# Designing a minibinder for an AtuA-like ferredoxin-fold protein

An arginine projects from a strand of the target, a bacterial AtuA-like ferredoxin-fold domain-containing protein, at a site that also exposes methionines, tyrosines and a leucine. Nothing here is assayed: all structures and effects on binding are model predictions.

Target sequence: MKLIDICYYRSGDKGDISNIGLMAKTEKAYEIIKREVTPERIKSHFKGWVKGDVIIYPMDNLQSLEIMLYKALGGGATKTLRIDQTGKAMGNALVKMEIEVDESEL

Starting 80-residue binder: NPIDASEKTVKIIIRLAKEGKEDELMEFLKKMRDKYPKEELKDILTDLFFEIIEELAETGEAENEILLEKIRRHINEVMQ

Co-folded model of the target and the binder:
């Protein structure tokens, strides 16, 4: 299944930084995204487009992850074939990440 | 949404965190929490932290990671 199936998302940006909020639909969904959404998984998902650090701020009582992607927009956003010139596509791309979820966890 | 008026709110929270005024920070967050229906608070506080990230990201200062962690803990705690 994909992240978008179990959470909402919000995208923003400042300069070469993209920030993404993931808001889990349920408490069980929150435990899944905490496990599956790691800096390493995010960097692998973006295949080298994120040149800097990935930092995740968990908000357990809000069932949300707040994610910063450093040096994310300058490397690809300036190419003539790129359509998205903002961080909004990064959030949409992130939530297409495939995750492995047992039905018993839902 | 009332939180949208809150460029000032974002700056107050950052200032209180920078100045080490954690009791005042929590009191401010509790007043915000008490202004809104409980069913709206998750979205409001999530949006608030998202805006704080964007404000601090503009500066690129080395202390920002420490400040964000401090602010994260207080926002999370106000919802317990």
């Amino acid at each position: 299944m994909k992240l978008i199936d179990i959470c909402y998302y919000r995208s923003g940006d400042k300069g070469d930084i993209s920030n993404i909020g993931l808001m889990a639909k349920t408490e069980k969904a929150y435990e899944i995204i905490k496990r599956e959404v790691t800096p390493e998984r995010i960097k692998s998902h973006f295949k080298g487009w994120v040149k800097g650090d990935v930092i995740i701020y968990p908000m357990d009582n809000l069932q949300s992850l707040e994610i910063m992607l450093y040096k994310a927009l300058g490397g690809g956003a300036t190419k003539t074939l790129r359509i998205d010139q903002t961080g909004k596509a990064m959030g949409n791309a992130l939530v297409k990440m495939e995750i492995e979820v047992d039905e018993s966890e839902l | 949404n009332p939180i949208d008026a809150s460029e000032k709110t974002v700056k107050i929270i950052i200032r209180l965190a920078k100045e080490g005024k954690e009791d005042e920070l929590m009191e401010f967050l509790k007043k915000m929490r008490d202004k809104y229906p409980k069913e709206e608070l998750k979205d409001i506080l999530t949006d608030l932290f998202f805006e704080i990230i964007e404000e601090l990201a503009e500066t690129g200062e080395a202390e920002n990671e420490i400040l964000l962690e401090k602010i994260r803990r207080h926002i999370n705690e106000v919802m317990q």

The binder docks through helices 3 and 4. Each round mutates the template, meaning the best design so far, and is compared with it. Residues belong to the binder unless labelled as the target's.

## Round 1: Glu39Asp

Predicted affinity after Glu39Asp is essentially unchanged. Neither acid at this helix 3 position makes lasting contact with the target, and the template keeps Glu39.

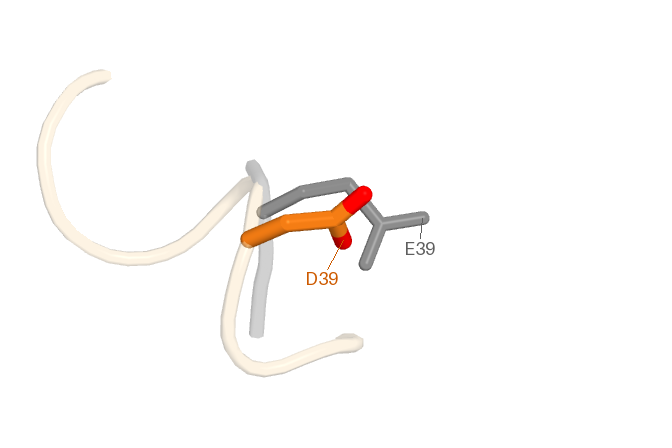
Glu39Asp, with the old side chain gray and the new orange; target residues, blue in close-ups, are too distant to appear. The close-ups each come from a single predicted structure, whose polar contacts are dashed; the text counts only contacts that most of the models share.

## Round 2: Thr46Leu, Glu51Tyr and Glu54Tyr

With these helix 3 mutations, modelled binding weakens. Leu46 extends from target Met23 to target Leu62, Ser64 and Glu66, and Tyr54 retains a hydrogen bond to the target's Asp13 backbone. Tyr51, however, forfeits a salt bridge to target Arg10, which may outweigh the added packing. None is kept.

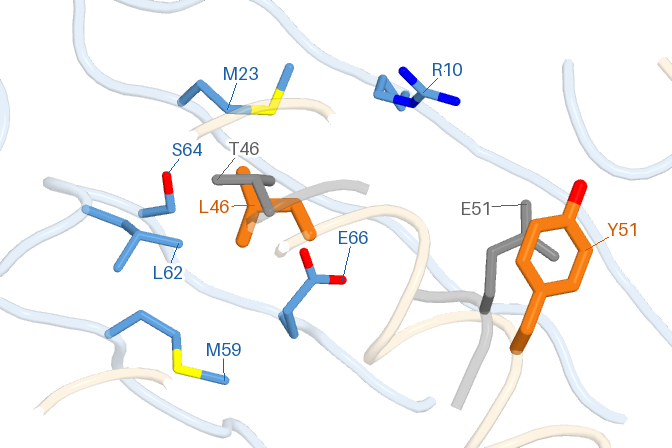
Thr46Leu and Glu51Tyr with target Arg10, Met23, Leu62, Ser64 and Glu66.

## Round 3: Ile75Val and Gln80Leu

This pair seems to leave predicted complex formation unaffected. Valine preserves helix 4's contact with target Met59, while the terminal Leu80 settles against target Asn61 without evident benefit. The template stands.

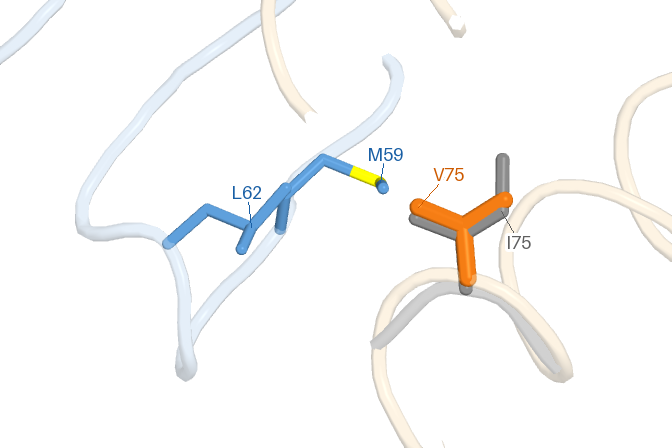
Ile75Val with target Met59 and Leu62.

## Round 4: Phe49Arg

Phe49Arg is predicted to preserve affinity. The helix 3 ring rests against target Tyr57, Met59 and Glu66, whereas arginine meets target Met23. The binder also docks differently, so the residues are not necessarily interchangeable. Phe49 stays.

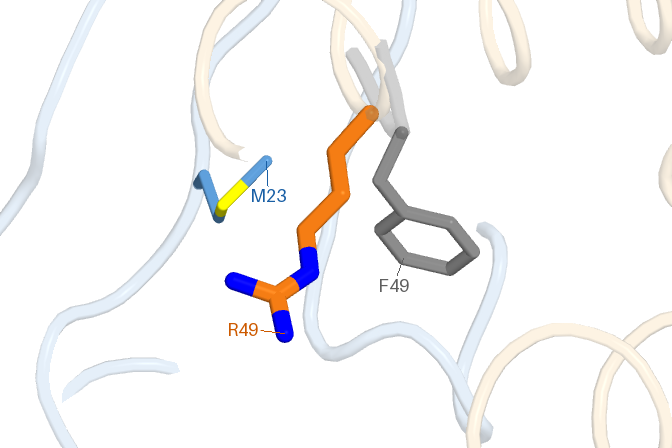
Phe49Arg with target Met23, the old binder overlaid on the new pose.

## Round 5: Phe50His and Glu63Tyr

For computed binding, this pair is beneficial. On helix 3, histidine keeps phenylalanine's packing against target Arg10, Ser11 and Asn19, and adds hydrogen bonds to the target's Asn19, Glu66 and Gly12 backbone. A polar ring plausibly suits these polar surroundings.

In the loop, Tyr63 reaches target Tyr70 where glutamate had no stable partner, and Ala62 gains a backbone hydrogen bond to the same residue. Both mutations enter the template, their separate contributions unknown.

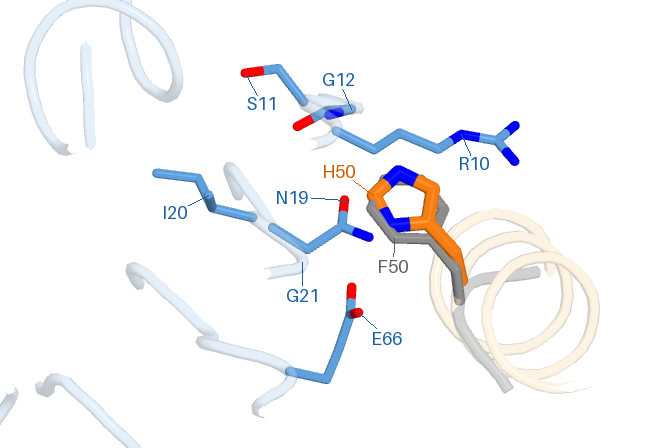
Phe50His with target Arg10, Ser11, Gly12, Asn19 and Glu66.

## Round 6: Ala57Gln, Glu58Tyr and Tyr63Trp

This variant is expected to bind far worse than the template. Gln57 adds a hydrogen bond to target Asn19, but Tyr58 loses target Lys14 and Trp63 only grazes target Tyr70. The larger side chains may fit poorly where helix 3 meets the loop, and all are dropped.

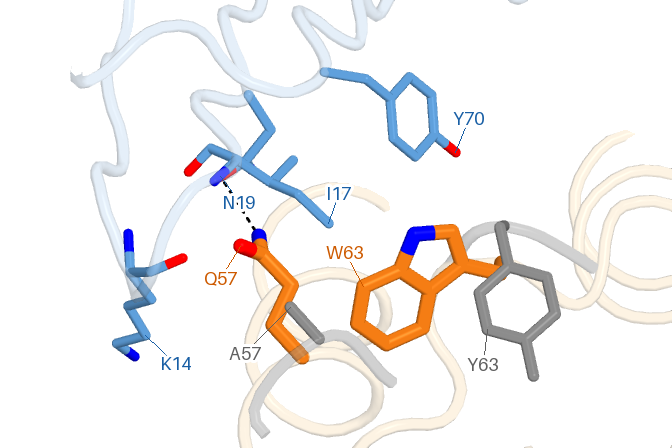
Ala57Gln and Tyr63Trp with target Lys14, Ile17, Asn19 and Tyr70.

## Round 7: Met79Arg

Predicted affinity after Met79Arg falls sharply. Methionine, late in helix 4, lies against target Leu62, a hydrophobic neighbour likely to disfavor a charge. The variant cannot be placed reliably, so its contacts are unknown. Met79 stays.

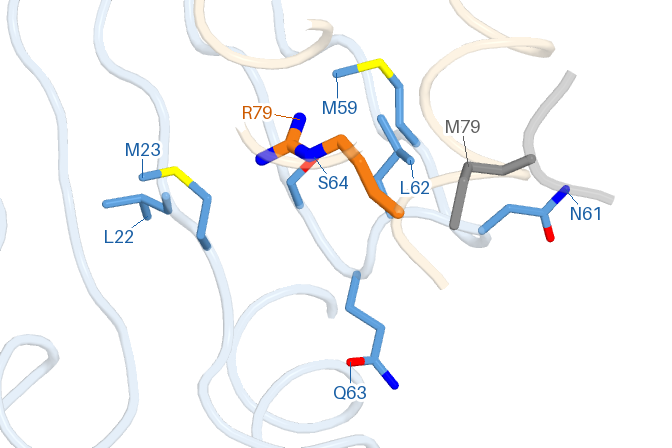
Met79Arg overlaid on the earlier pose, with target Met59, Asn61 and Leu62.

## Round 8: Glu58Met and Ala62Arg

With this pair, modelled binding weakens greatly. Met58 still touches target Lys14, while Arg62 trades the loop's backbone hydrogen bond with target Tyr70 for a salt bridge to target Asp53. That exchange may be costly, and neither mutation is kept.

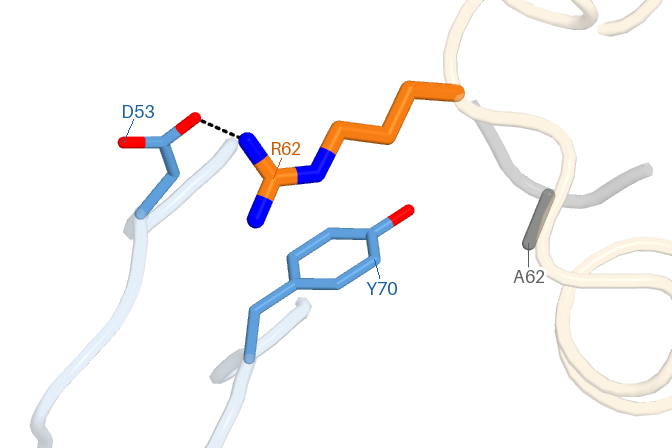
Ala62Arg with target Asp53 and Tyr70, the old binder overlaid on the new pose.

## Round 9: Asp47Leu

Asp47Leu seems to favor complex formation in the model. A salt bridge from helix 3 to target Arg10 gives way to packing against that arginine, and Thr46 gains contact with target Leu62. Exposed salt bridges often contribute little, so covering arginine's nonpolar stem may be worth more. Leu47 joins the template.

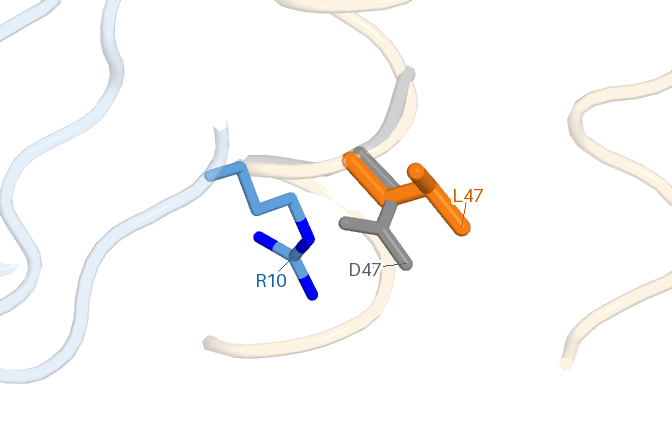
Asp47Leu with target Arg10.

## Round 10: Lys42Glu, Leu47Asn and Phe49Ile

These helix 3 mutations are predicted to lower affinity substantially. Glu42 loses lysine's hydrogen bond to target Gln63, Asn47 scarcely reaches target Arg10, and Ile49 loses target Tyr57. Any of these losses could contribute, and the template stands.

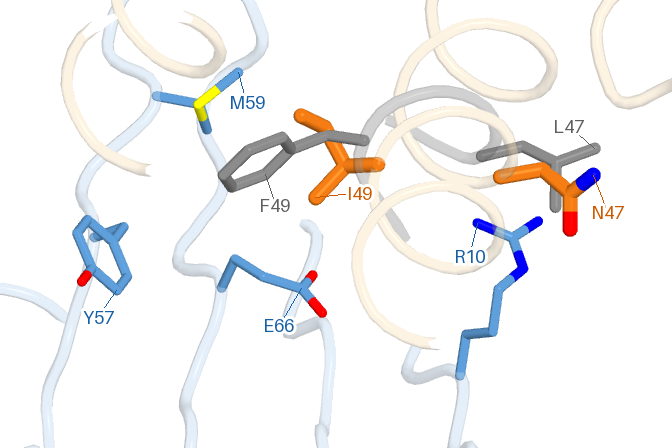
Phe49Ile and Leu47Asn with target Arg10, Tyr57, Met59 and Glu66.

## Round 11: Lys42Ile, Glu58Ser and Glu69Gln

For computed binding, this set is detrimental. Ile42 still meets target Leu62, but its side chain cannot hydrogen-bond to target Gln63. Position 58 remains peripheral. On helix 4, Gln69 gains target Tyr57 while Glu65 and Arg72 lose some packing. The losses apparently dominate, and nothing carries forward.

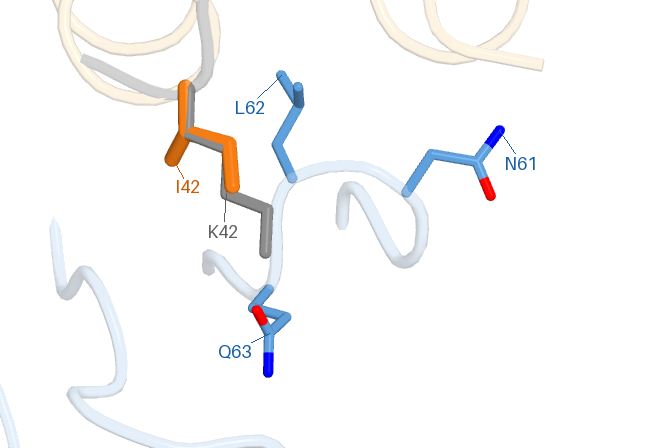
Lys42Ile with target Asn61, Leu62 and Gln63.

## Round 12: Ile53Tyr, Asn76Leu and Gln80Asn

This variant is expected to bind much worse than the template. Tyr53 and Asn80 add hydrogen bonds to target Tyr70 and Asn61, respectively. Leu76, however, lacks the amide that ties helix 4 to the target backbone at Asp60 and Asn61, a plausible but unisolated cause. All are dropped.

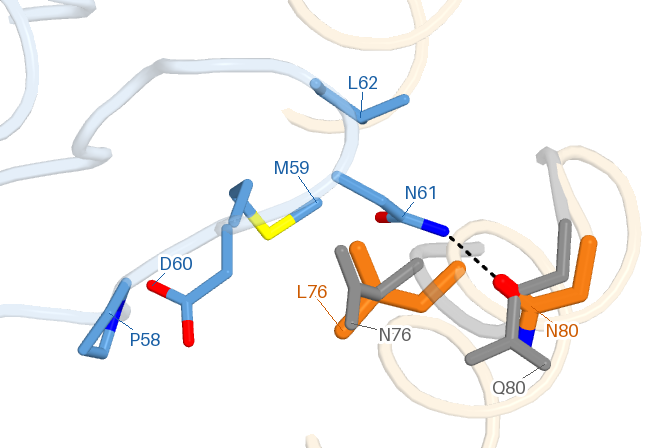
Asn76Leu and Gln80Asn with target Met59, Asp60, Asn61 and Leu62.

## Round 13: Thr46Ala, Thr59Gln and Leu68Ile

Predicted affinity improves after these mutations. Ala46 keeps target Met23 but gives up target Leu62 and a hydrogen bond to target Arg10. Position 59 remains off the interface, and Ile68, like leucine, touches target Tyr57. These contacts do not explain the gain. All three enter the template.

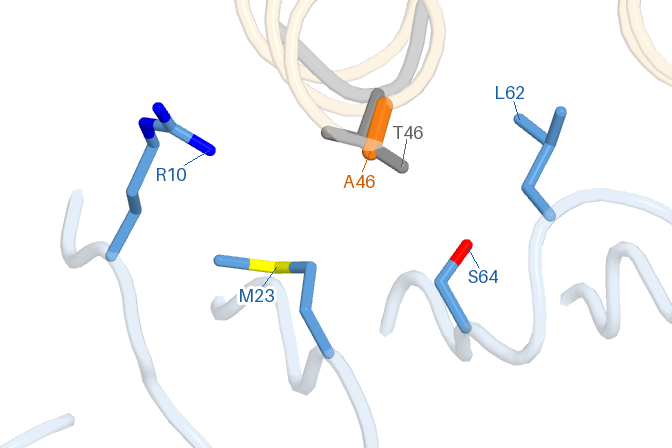
Thr46Ala with target Arg10, Met23, Leu62 and Ser64.

## Round 14: Ile68Leu

With Ile68Leu, modelled binding holds steady. Either isomer on helix 4 meets target Tyr57, suggesting that the preceding gain comes from position 46, position 59 or both. Ile68 stays.

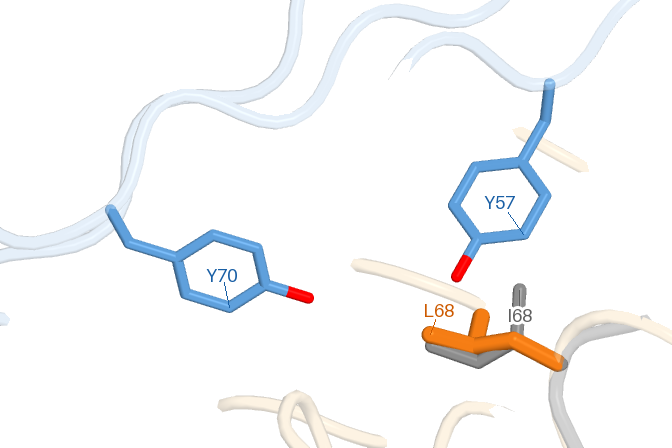
Ile68Leu with target Tyr57 and Tyr70.

## Round 15: Glu54Met

Glu54Met appears not to affect predicted complex formation. Glutamate on helix 3 touches target Gly12, and methionine adds target Asp13 and Asn19 to no clear advantage. The template keeps Glu54.

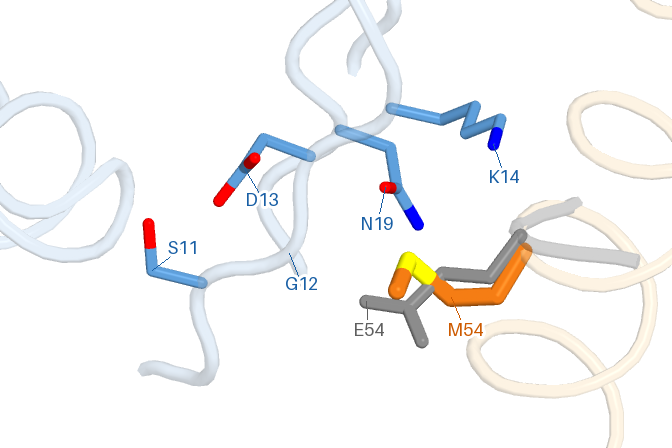
Glu54Met with target Gly12, Asp13 and Asn19.

## Round 16: Tyr63Glu, Ile68Leu and Ile75Phe

This variant is predicted to lower affinity. Glu63 and Leu68 maintain contact with target Tyr70 and Tyr57, respectively, and Phe75 engages target Met59, but Glu65 loses target Ile55. Since Ile68Leu alone is neutral, removing the loop's ring or enlarging position 75 is the likelier cause. None is kept.

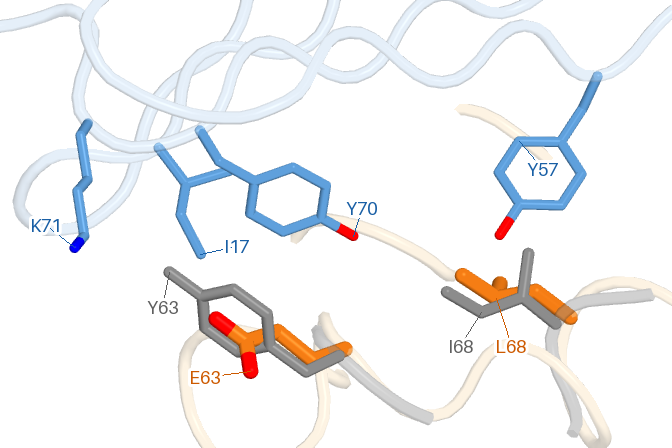
Tyr63Glu and Ile68Leu with target Ile17, Tyr57, Tyr70 and Lys71.

## Round 17: Phe49Val and Ile75Arg

For computed binding, this pair is severely detrimental, and no dependable docking emerges. Valine may be too short to replace the ring against target Tyr57 and Met59, while arginine could bring charge near target Met59 and Leu62. The template stands.

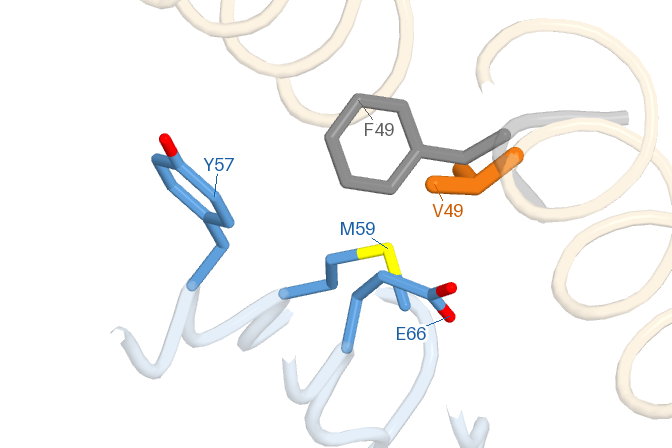
Phe49Val with target Tyr57, Met59 and Glu66.

## Round 18: Glu54Leu, Ile75Phe and Met79Ala

This variant is expected to bind about as well as the template, which is retained. Position 54 shifts from target Gly12 to target Asp13, position 75 remains marginal, and Ala79 preserves packing against target Asn61 and Leu62. Tolerance of Phe75 here tentatively implicates Tyr63Glu in round 16.

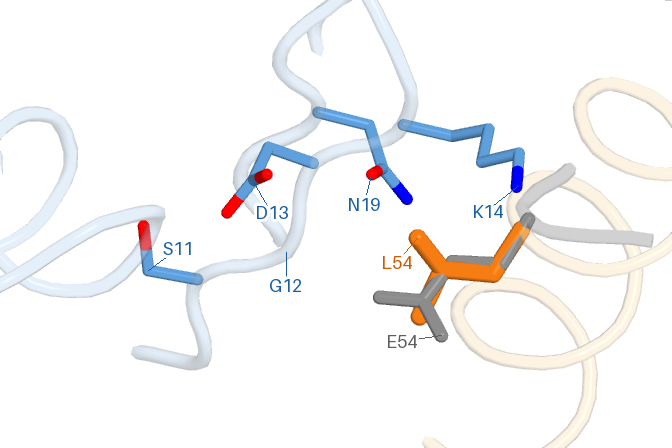
Glu54Leu with target Gly12, Asp13 and Asn19.

## The resulting design

The best design is the round 13 template, predicted to bind far better than the start. It carries Thr46Ala, Asp47Leu, Phe50His, Thr59Gln, Glu63Tyr and Leu68Ile.

Final sequence: NPIDASEKTVKIIIRLAKEGKEDELMEFLKKMRDKYPKEELKDILALLFHEIIEELAEQGEAYNEILIEKIRRHINEVMQ

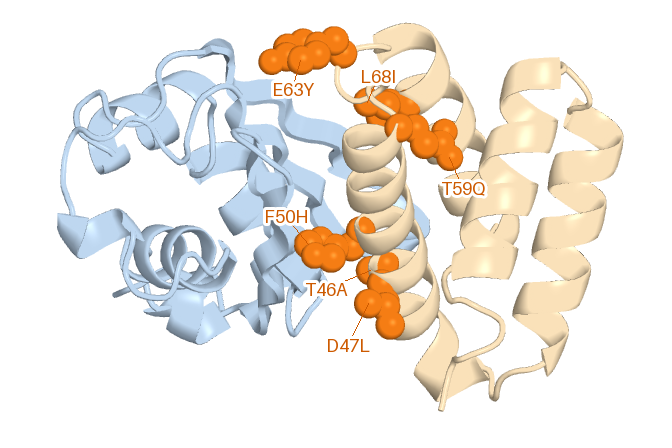
The final complex, target pale blue and binder pale orange, with side chains that differ from the start as orange spheres.

## What the target wants

On helix 3, the predictions favor leucine over aspartate at position 47 against target Arg10, the only gain traced to a single mutation. They also favor hydrogen-bonding His50 near target Asn19 and Glu66, paired with loop Tyr63 against target Tyr70. A small residue suffices at 46.

The favored designs keep Phe49 and Arg72 against target Tyr57 and Met59, uncharged Met79 beside target Leu62, and hydrogen bonds from Lys42, Asn76 and the Ala62 backbone. Positions 54 and 68 tolerate some variation.

The predictions argue against arginine at 79 and, less certainly because the mutations come in groups, against bulky replacements around 57, 58 and 62, tryptophan or glutamate at 63, small branched residues at 49, arginine at 75, and losing the hydrogen bonds at 42 or 76.